A nanobody against the adapter protein ClpS

The starting design was a 119-residue nanobody that sat against the helices and an adjoining loop of ClpS, the ATP-dependent Clp protease adapter protein from Chloroflexota. All structures and binding outcomes described here came from computation, not from experiment.

Target sequence: MPDEELEKLYRVIILNDDVTTFEFVIVSLVVVFQIEQSRAEAIAWETHTRGQAYVATLPLKEAQEKVFRVQYAARQQGYPLEFVIEPEE

Starting nanobody: QVKLEESGGGLVQAGRSLRLSCAASEHLENSYFTGWFRQAPGKERESVAVISGLSGSTSYADSVKGRFTISRDNAKKTLYLQMNSLKPEDTAVYYCAAANSLSPRGDSWGQGTQVTVSS

Structure prediction before any mutation:
């Protein structure tokens, strides 16, 4: 089952919270998700105003690894930042 | 705490233009985002346009794309909203805001300036 999921694409969604800084979010999107700076800023702003935002569509394993890396780093700084991974279809 | 003061609102005919200004007590680039919100009677406040403090990148609500332009003059500590091709639906109180965290709870807000677009 997990190996079959790796061929499907998943949407990664970032969620708002009351603690995490814009700087952490933007740096994480640029460094870990390899998103261009201006788009990372747009994602952060949408999360701020709408409570969540679309980040990327990736194979499951890649989505899980990148989300884990960011969430782990977030916890090291005391940030409760979370993402949702959901099937594209 | 940055202090923000809007100006330039008023009554204007549909199809005309208006420029709003927001004077800040601090350099605008010190805030991660600065931008404009609006609230029409009986509606929720909505984001209209935003500019990044570091990169200068801009984003707009779909309802205003192609008609409104956000800009800033860092030396004058002033944020602008150029509103062209105004529609009655643009009638609202317009607010300037500055944001530095993912949470909107800590945002700094101006007092608002009324824009009324008549048919």
């Amino acid at each position: 089952m997990p190996d079959e999921e790796l061929e499907k694409l998943y949407r990664v969604i970032i969620l708002n919270d009351d603690v995490t800084t814009f700087e952490f979010v933007i740096v994480s999107l640029v460094v870990v998700f390899q998103i261009e700076q201006s788009r990372a800023e747009a994602i952060a702003w949408e999360t701020h105003t709408r409570g969540q935002a679309y980040v990327a569509t990736l194979p499951l394993k890649e989505a899980q690894e990148k989300v884990f890396r960011v969430q782990y780093a977030a916890r090291q700084q005391g940030y409760p930042l979370e993402f949702v991974i959901e099937p594209e279809e | 705490q940055v202090k923000l003061e809007e100006s330039g609102g008023g009554l204007v005919q549909a199809g005309r233009s208006l420029r709003l200004s927001c004077a800040a007590s601090e350099h605008l680039e010190n805030s991660y985002f600065t931008g404009w919100f609006r609230q029409a009677p009986g509606k929720e406040r909505e984001s209209v346009a935003v500019i990044s403090g570091l990169s200068g990148s801009t984003s707009y609500a779909d309802s205003v794309k192609g008609r409104f332009t956000i800009s800033r003059d860092n030396a004058k500590k002033t944020l602008y909203l150029q509103m062209n091709s105004l529609k009655p639906e643009d009638t609202a109180v317009y607010y300037c805001a500055a944001a530095n965290s993912l949470s909107p709870r800590g945002d700094s807000w101006g007092q608002g300036t009324q824009v009324t677009v008549s048919s």

In CDR1, Tyr32 and Phe33 lay against target Phe22, while in CDR2, Ser52 and Ser55 hydrogen-bonded to target Glu41. Val50 and the framework residues Phe37 and Ser47 gathered around target Trp45. CDR3 ran past target Asp18 and His48, setting its Leu102 among target Asn16, Thr20, Phe22, Val25 and Thr47. Each mutant was made from the running best and compared with it.

1. Ala99Thr, in CDR3, gave a predicted loss. The alanine had rested against target Phe22 and Trp45. A branched side chain may have been too bulky there, but the mutant could not be placed reliably enough to tell.

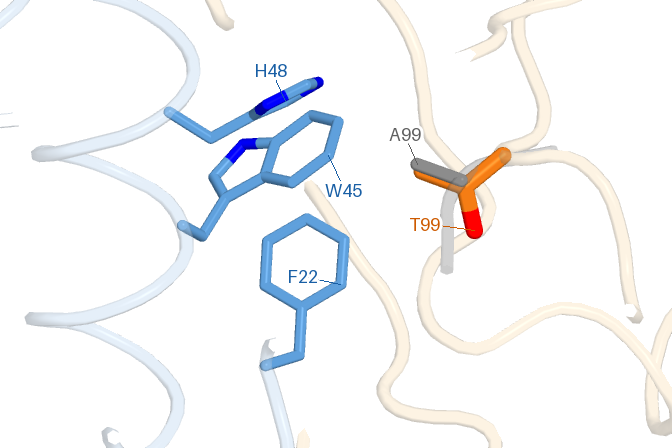
Ala99Thr, with the old side chain gray, the new one orange, and target Phe22, Trp45 and His48 blue. Dashes in these pictures mark polar contacts in a single prediction; the text follows the consensus of the predictions, so the two can differ.

2. Ser101Thr, also in CDR3, brought a large predicted gain and became the running best. The serine had bonded through its backbone to target His48; threonine instead lay against target Val19 and Thr20. Binder Leu102 also gave up its bond to His48, while binder Tyr32 gained one to target Glu41. The added methyl group probably improved the fit against the target loop.

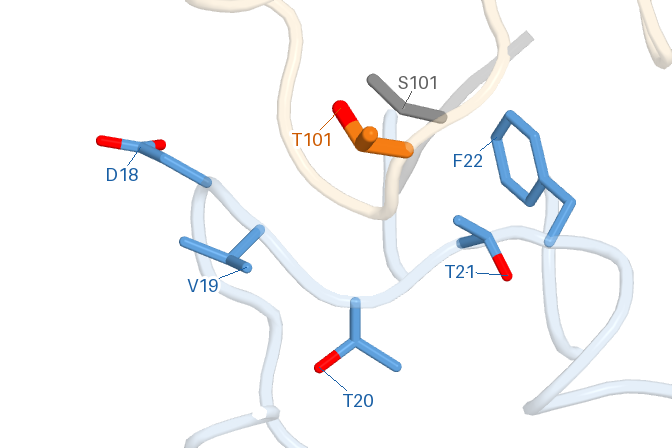
Ser101Thr beside target Val19, Thr20 and their neighbours.

3. Leu102Gly led to a predicted loss. Leucine had filled the space by target Phe22, Val25 and Thr47 and paired its backbone with target Thr20. Glycine offered only a backbone bond to target His48, apparently a poor exchange for a buried hydrophobic side chain.

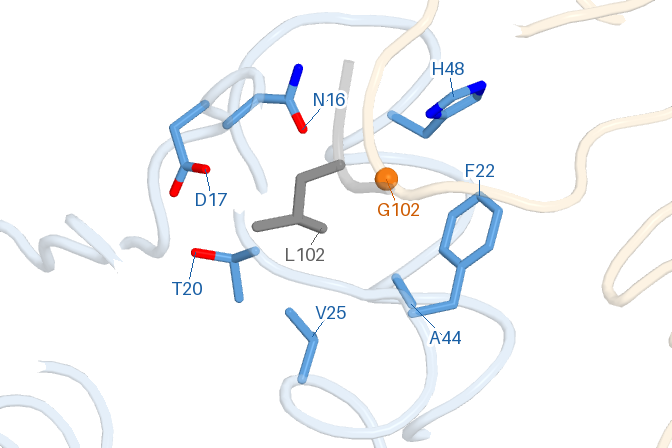
Leu102Gly among target Asn16, Thr20, Phe22, Val25 and His48.

4. Asp107Gly, late in CDR3, was a predicted loss. The aspartate had hydrogen-bonded to target His48, whereas glycine made no lasting contact, and binder Tyr32 let go of target Glu41. New contacts elsewhere seemingly could not make up for the carboxylate.

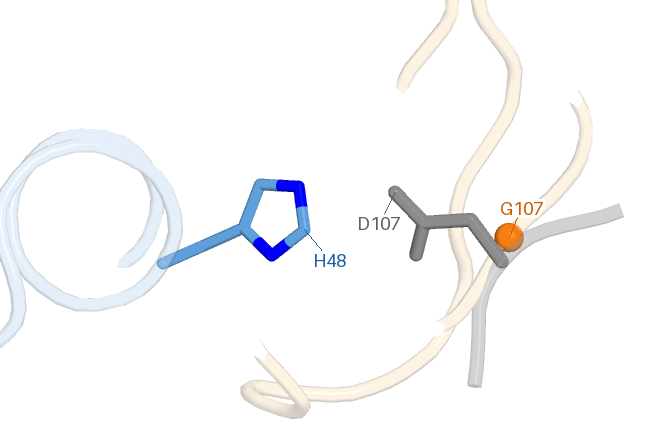
Asp107Gly beside target His48.

5. Tyr32Asp/Arg105Glu produced a large predicted loss. Tyrosine had spanned target Phe22, Glu23, Ile26, Gln37 and Glu41, but aspartate reached only Phe22. In CDR3, the arginine's salt bridge to target Asp18 gave way to two neighbouring negative charges. Both replacements added acid to an acidic surface, so either could have been costly.

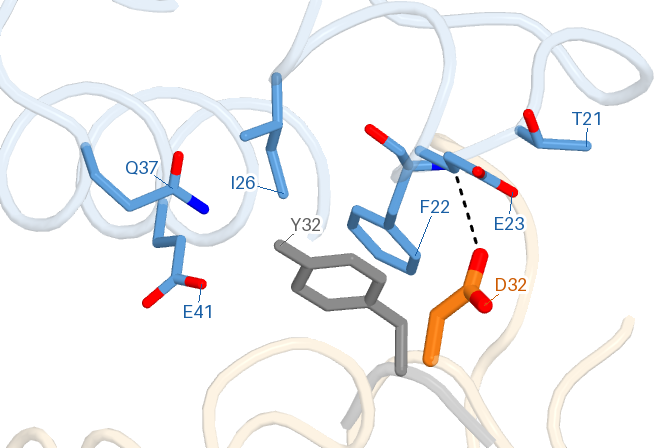
Tyr32Asp with target Phe22, Glu23, Ile26, Gln37 and Glu41.

6. With Tyr32Phe/Val50Ile came a predicted loss. Isoleucine touched target Trp45 as valine had, but phenylalanine held none of the tyrosine's contacts. This suggested that the hydroxyl, by bonding to target Gln37 and Glu41, had anchored the ring, although neither replacement was tested alone.

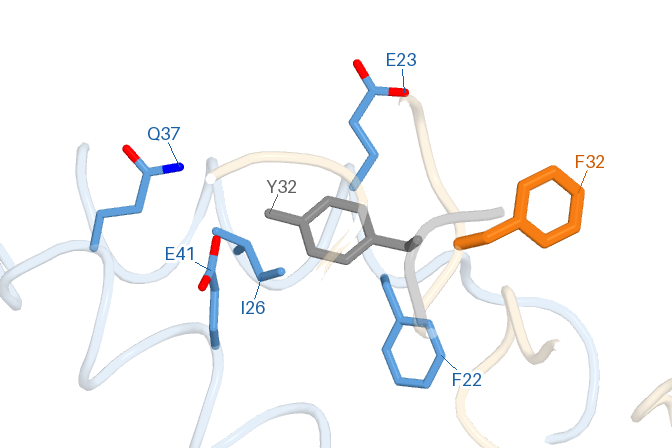
Tyr32Phe near target Phe22, Ile26, Gln37 and Glu41.

7. Phe33Ile/Asn100Tyr resulted in a predicted loss. Isoleucine still met target Phe22 and Trp45 but no longer Glu41. In CDR3, the new tyrosine kept the asparagine's backbone bond to Phe22 and also touched target Thr21. The cost may have come from binder Tyr32, which lifted off target Phe22, Glu23 and Ile26.

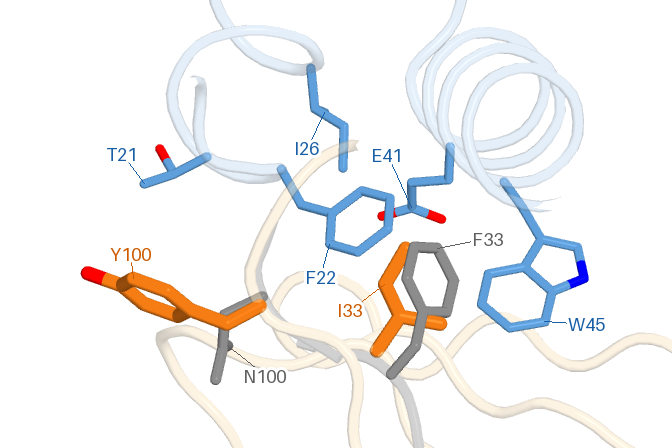
Phe33Ile/Asn100Tyr with target Thr21, Phe22, Glu41 and Trp45.

8. Asn100Thr registered a predicted loss. The backbone bond to target Phe22 survived, yet binder Tyr32 again left target Phe22, Glu23 and Ile26. The asparagine side chain may therefore have worked indirectly, by supporting CDR1.

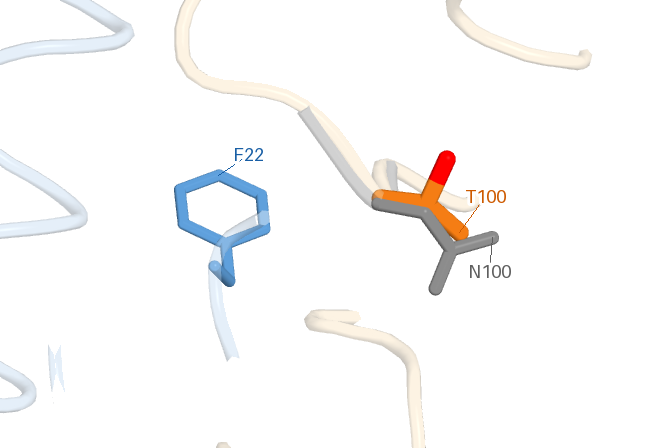
Asn100Thr beside target Phe22.

9. For Phe33Leu/Asn100Tyr, the predicted loss was large. Leucine retained target Phe22 and Trp45 without reaching Glu41, the new tyrosine touched target Thr21, and binder Tyr32 lost part of its hold. Alongside the same Tyr100, leucine thus fared worse than isoleucine had, a difference the contacts did not explain.

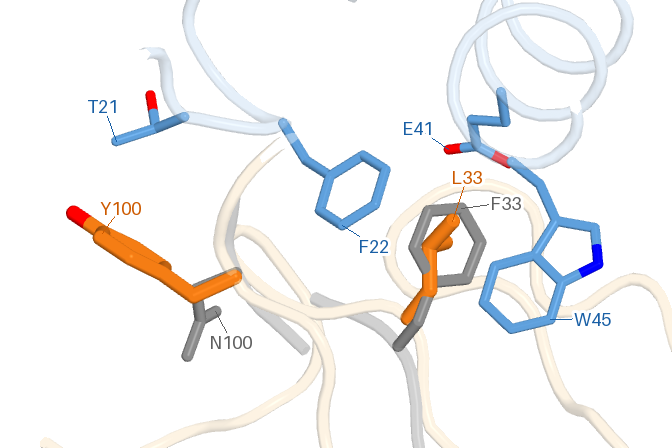
Phe33Leu/Asn100Tyr with target Thr21, Phe22, Glu41 and Trp45.

10. Ser103Thr, in CDR3, caused a large predicted loss. Threonine preserved the backbone pairing with target Asp17 but lacked the serine's hydrogen bond to target Asp18. Binder Arg105 also stopped resting against Asp18, and binder Tyr32 parted from target Glu41. The extra methyl may have turned the hydroxyl away from its partner.

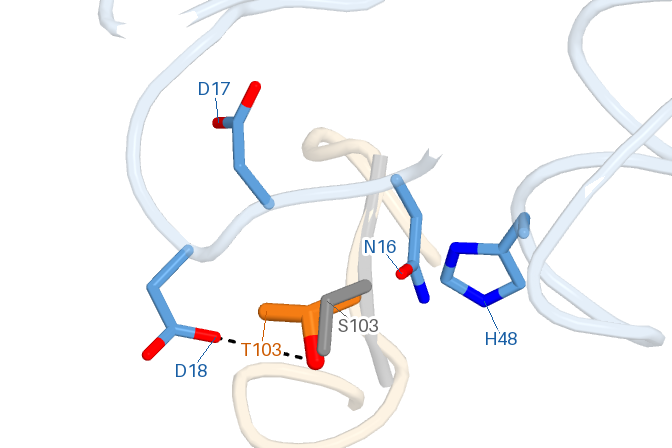
Ser103Thr near target Asn16, Asp17, Asp18 and His48.

11. Gly53Ser/Leu54Ser, in CDR2, yielded a predicted gain and joined Thr101 in the running best. Position 53 made no steady contact before or after. Leu54 had only grazed target Gln37, whereas serine hydrogen-bonded to it, and binder Ser57 gained a bond to target Glu41. Small hydroxyl groups plausibly suited this polar patch, though the credit belonged to the pair.

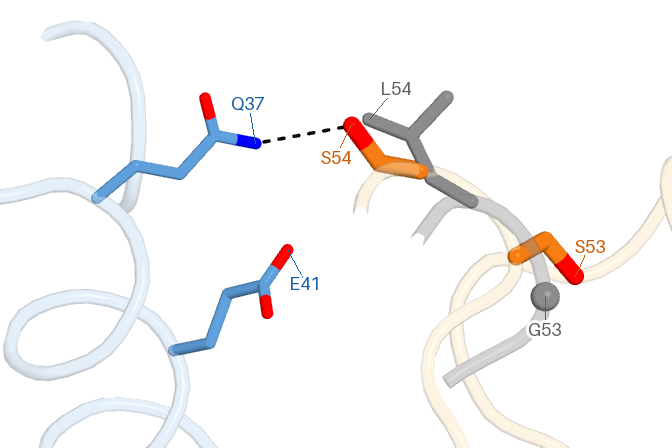
Gly53Ser/Leu54Ser beside target Gln37 and Glu41.

12. Ser52Gly/Ser103Thr ended in a large predicted loss. Glycine removed a hydrogen bond to target Glu41, while threonine touched target Asp17 and Asp18 without the serine's bonds to either. Ser103Thr had already been costly alone, so the share due to glycine remained unclear.

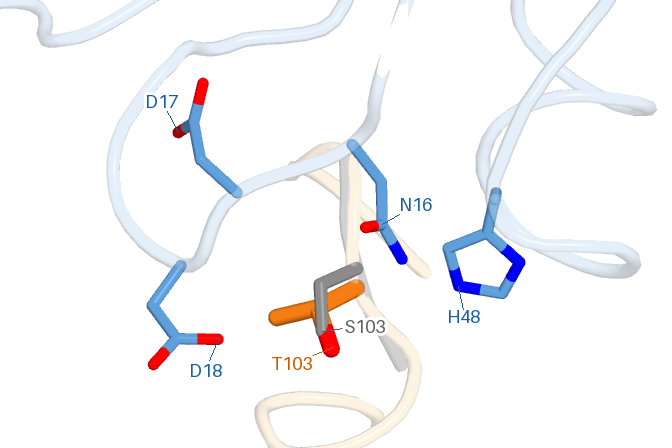
Ser103Thr with target Asp17, Asp18 and nearby residues.

13. Ala99Leu gave a large predicted loss. Alanine had by now settled against target Phe22 and His48; leucine leaned on Trp45 instead. Binder Ser47 lost its bond to that tryptophan, and binder Thr101 left target Thr20, as though the longer side chain had pushed the surfaces apart.

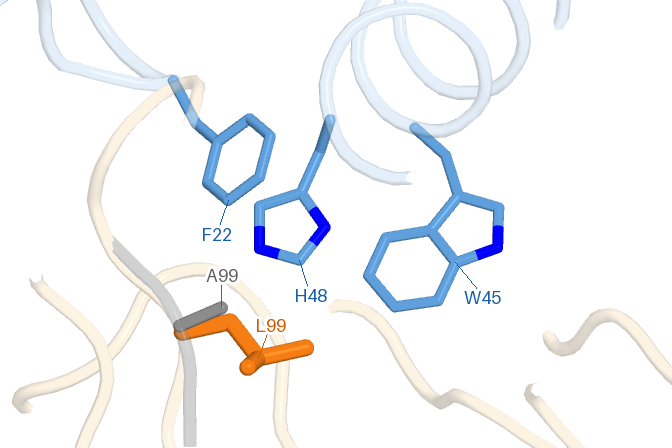
Ala99Leu among target Phe22, Trp45 and His48.

14. From Ala99Asp/Arg105Asn came a large predicted loss. Aspartate met target Trp45 and His48 but not Phe22, and asparagine reduced the salt bridge with target Asp18 to a neutral hydrogen bond. Placing a charge among aromatic rings and giving up an ion pair could both have contributed.

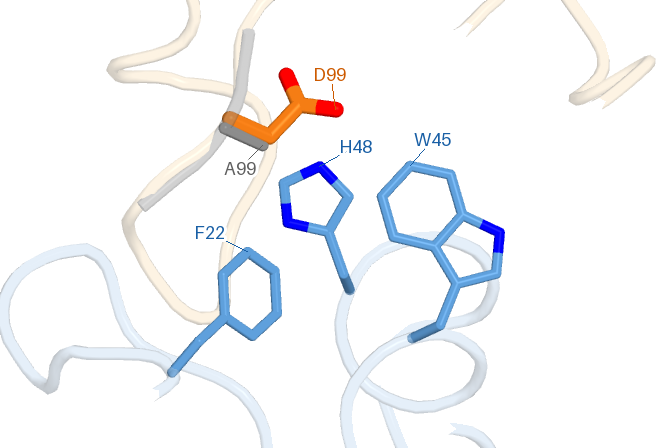
Ala99Asp among target Phe22, Trp45 and His48.

15. Tyr32Leu/Pro104Asp showed a large predicted loss. Leucine kept the hydrophobic contacts with target Phe22 and Ile26 but missed Glu23 and Glu41. In CDR3, proline had lain against target His48, which aspartate hardly reached. The missing hydroxyl, a looser loop or the added negative charge might each have mattered.

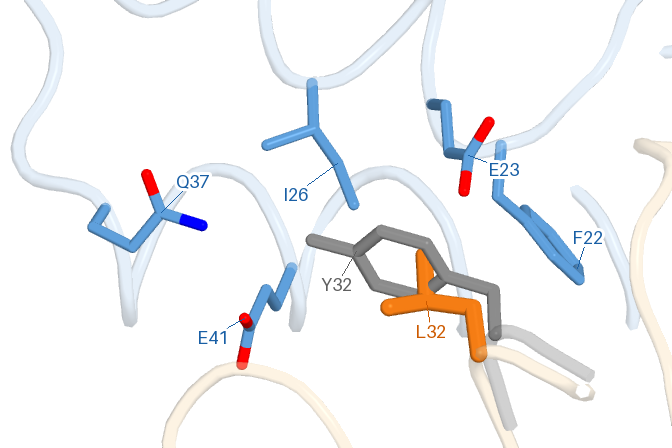
Tyr32Leu with target Phe22, Glu23, Ile26 and Glu41.

16. Ser55His/Pro104Gln left predicted binding essentially unchanged and was not carried forward. Histidine traded the serine's bond to target Glu41 for one to target Gln37, which binder Ser54 released. Glutamine lay against target His48 as proline had, so the exchanges appeared to balance.

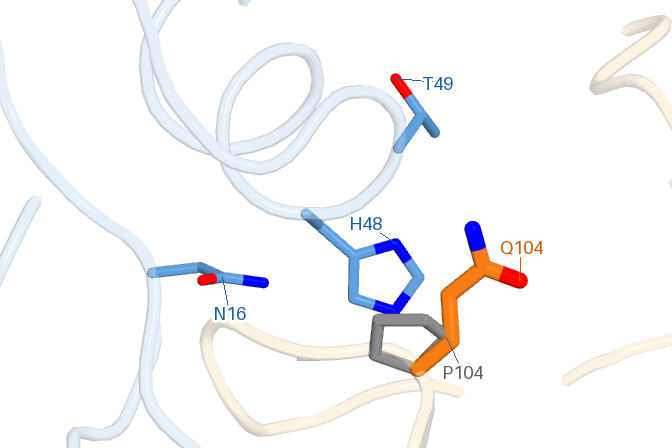
Pro104Gln near target Asn16, His48 and Thr49.

17. Phe33Lys/Ser55Tyr incurred a large predicted loss. Lysine touched target Phe22 and Trp45 but gave up Ile26 and Glu41. The new tyrosine lay on target Gln37 and Ser38 without the serine's bond to Glu41, and binder Tyr32 lost that glutamate too. Thinning the contacts around Glu41 was one likely cause.

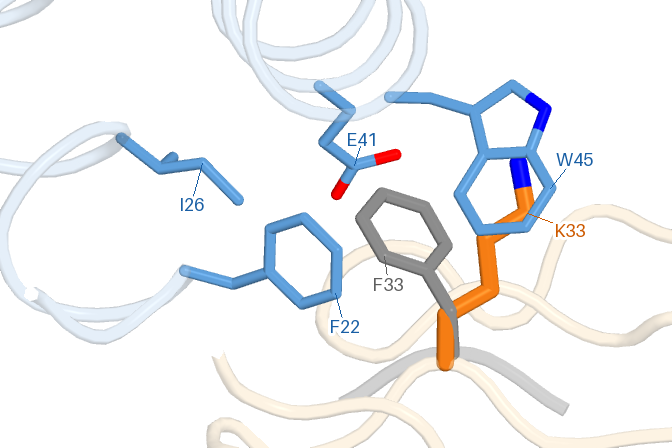
Phe33Lys among target Phe22, Ile26, Glu41 and Trp45.

18. For Phe33Val/Ser54Ile, the outcome was a large predicted loss. Valine fell short of target Ile26 and Glu41, and isoleucine swapped the hydrogen bond to target Gln37 for a nonpolar contact with Glu41. Binder Tyr32 also slipped off target Phe22, Glu23 and Ile26, perhaps for lack of its aromatic neighbour.

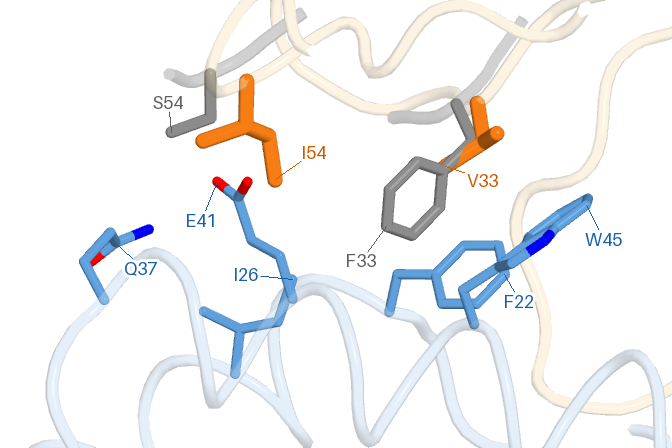
Phe33Val/Ser54Ile with target Phe22, Ile26, Gln37, Glu41 and Trp45.

19. Tyr32Lys/Thr101Ala produced a large predicted loss. Despite its complementary charge, lysine reached only target Phe22 and Glu23. Alanine abandoned target Val19 and Thr20 for a backbone bond to target His48, like the original serine, which probably undid the earlier benefit of threonine.

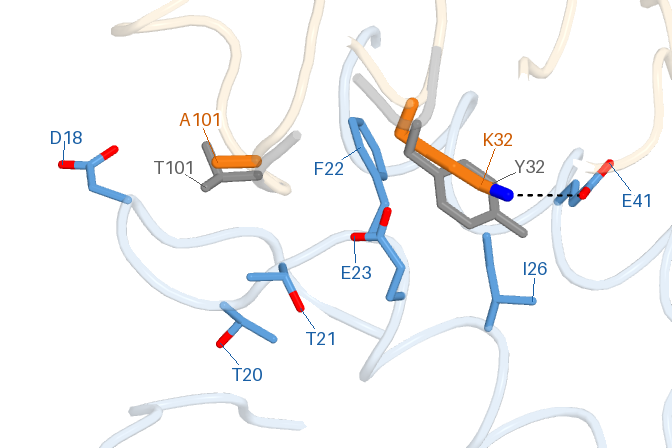
Tyr32Lys/Thr101Ala with target Thr20, Phe22, Glu23, Ile26 and Glu41.

The best design overall carried Gly53Ser/Leu54Ser/Ser101Thr. It showed a large predicted gain over the start, and its interface was modelled with confidence.

Final nanobody: QVKLEESGGGLVQAGRSLRLSCAASEHLENSYFTGWFRQAPGKERESVAVISSSSGSTSYADSVKGRFTISRDNAKKTLYLQMNSLKPEDTAVYYCAAANTLSPRGDSWGQGTQVTVSS

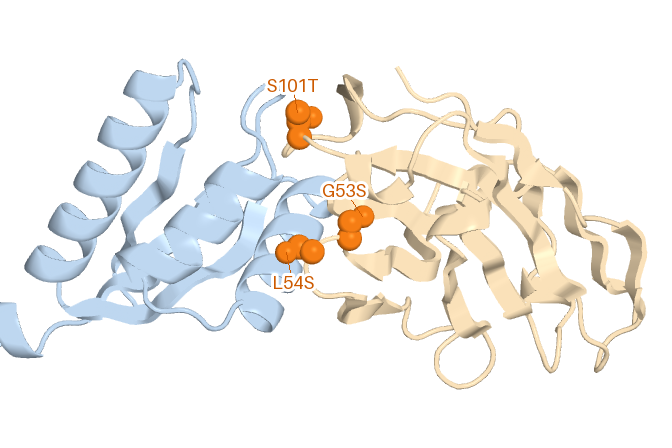
The whole final complex, with the target pale blue, the binder pale orange and the side chains that differ from the start as orange spheres.

Against this target, the predictions favored an aromatic pair in CDR1: Tyr32 and Phe33 covering target Phe22 and Ile26, with the tyrosine's hydroxyl reaching target Glu41. In CDR2 they favored small hydrogen-bonding side chains facing target Gln37 and Glu41. CDR3 did best with a small alanine at 99, asparagine at 100, threonine at 101 against target Val19 and Thr20, and a hydrophobic leucine at 102. Binder Ser103 and Arg105 held target Asp18, and binder Asp107 held target His48.

Binder positions 55 and 104 showed some latitude, accepting histidine and glutamine together. The predictions argued against added bulk at 99 or 103, glycine in place of a contacting side chain, and the combinations that removed a CDR1 ring or brought new negative charge to this already acidic face of ClpS.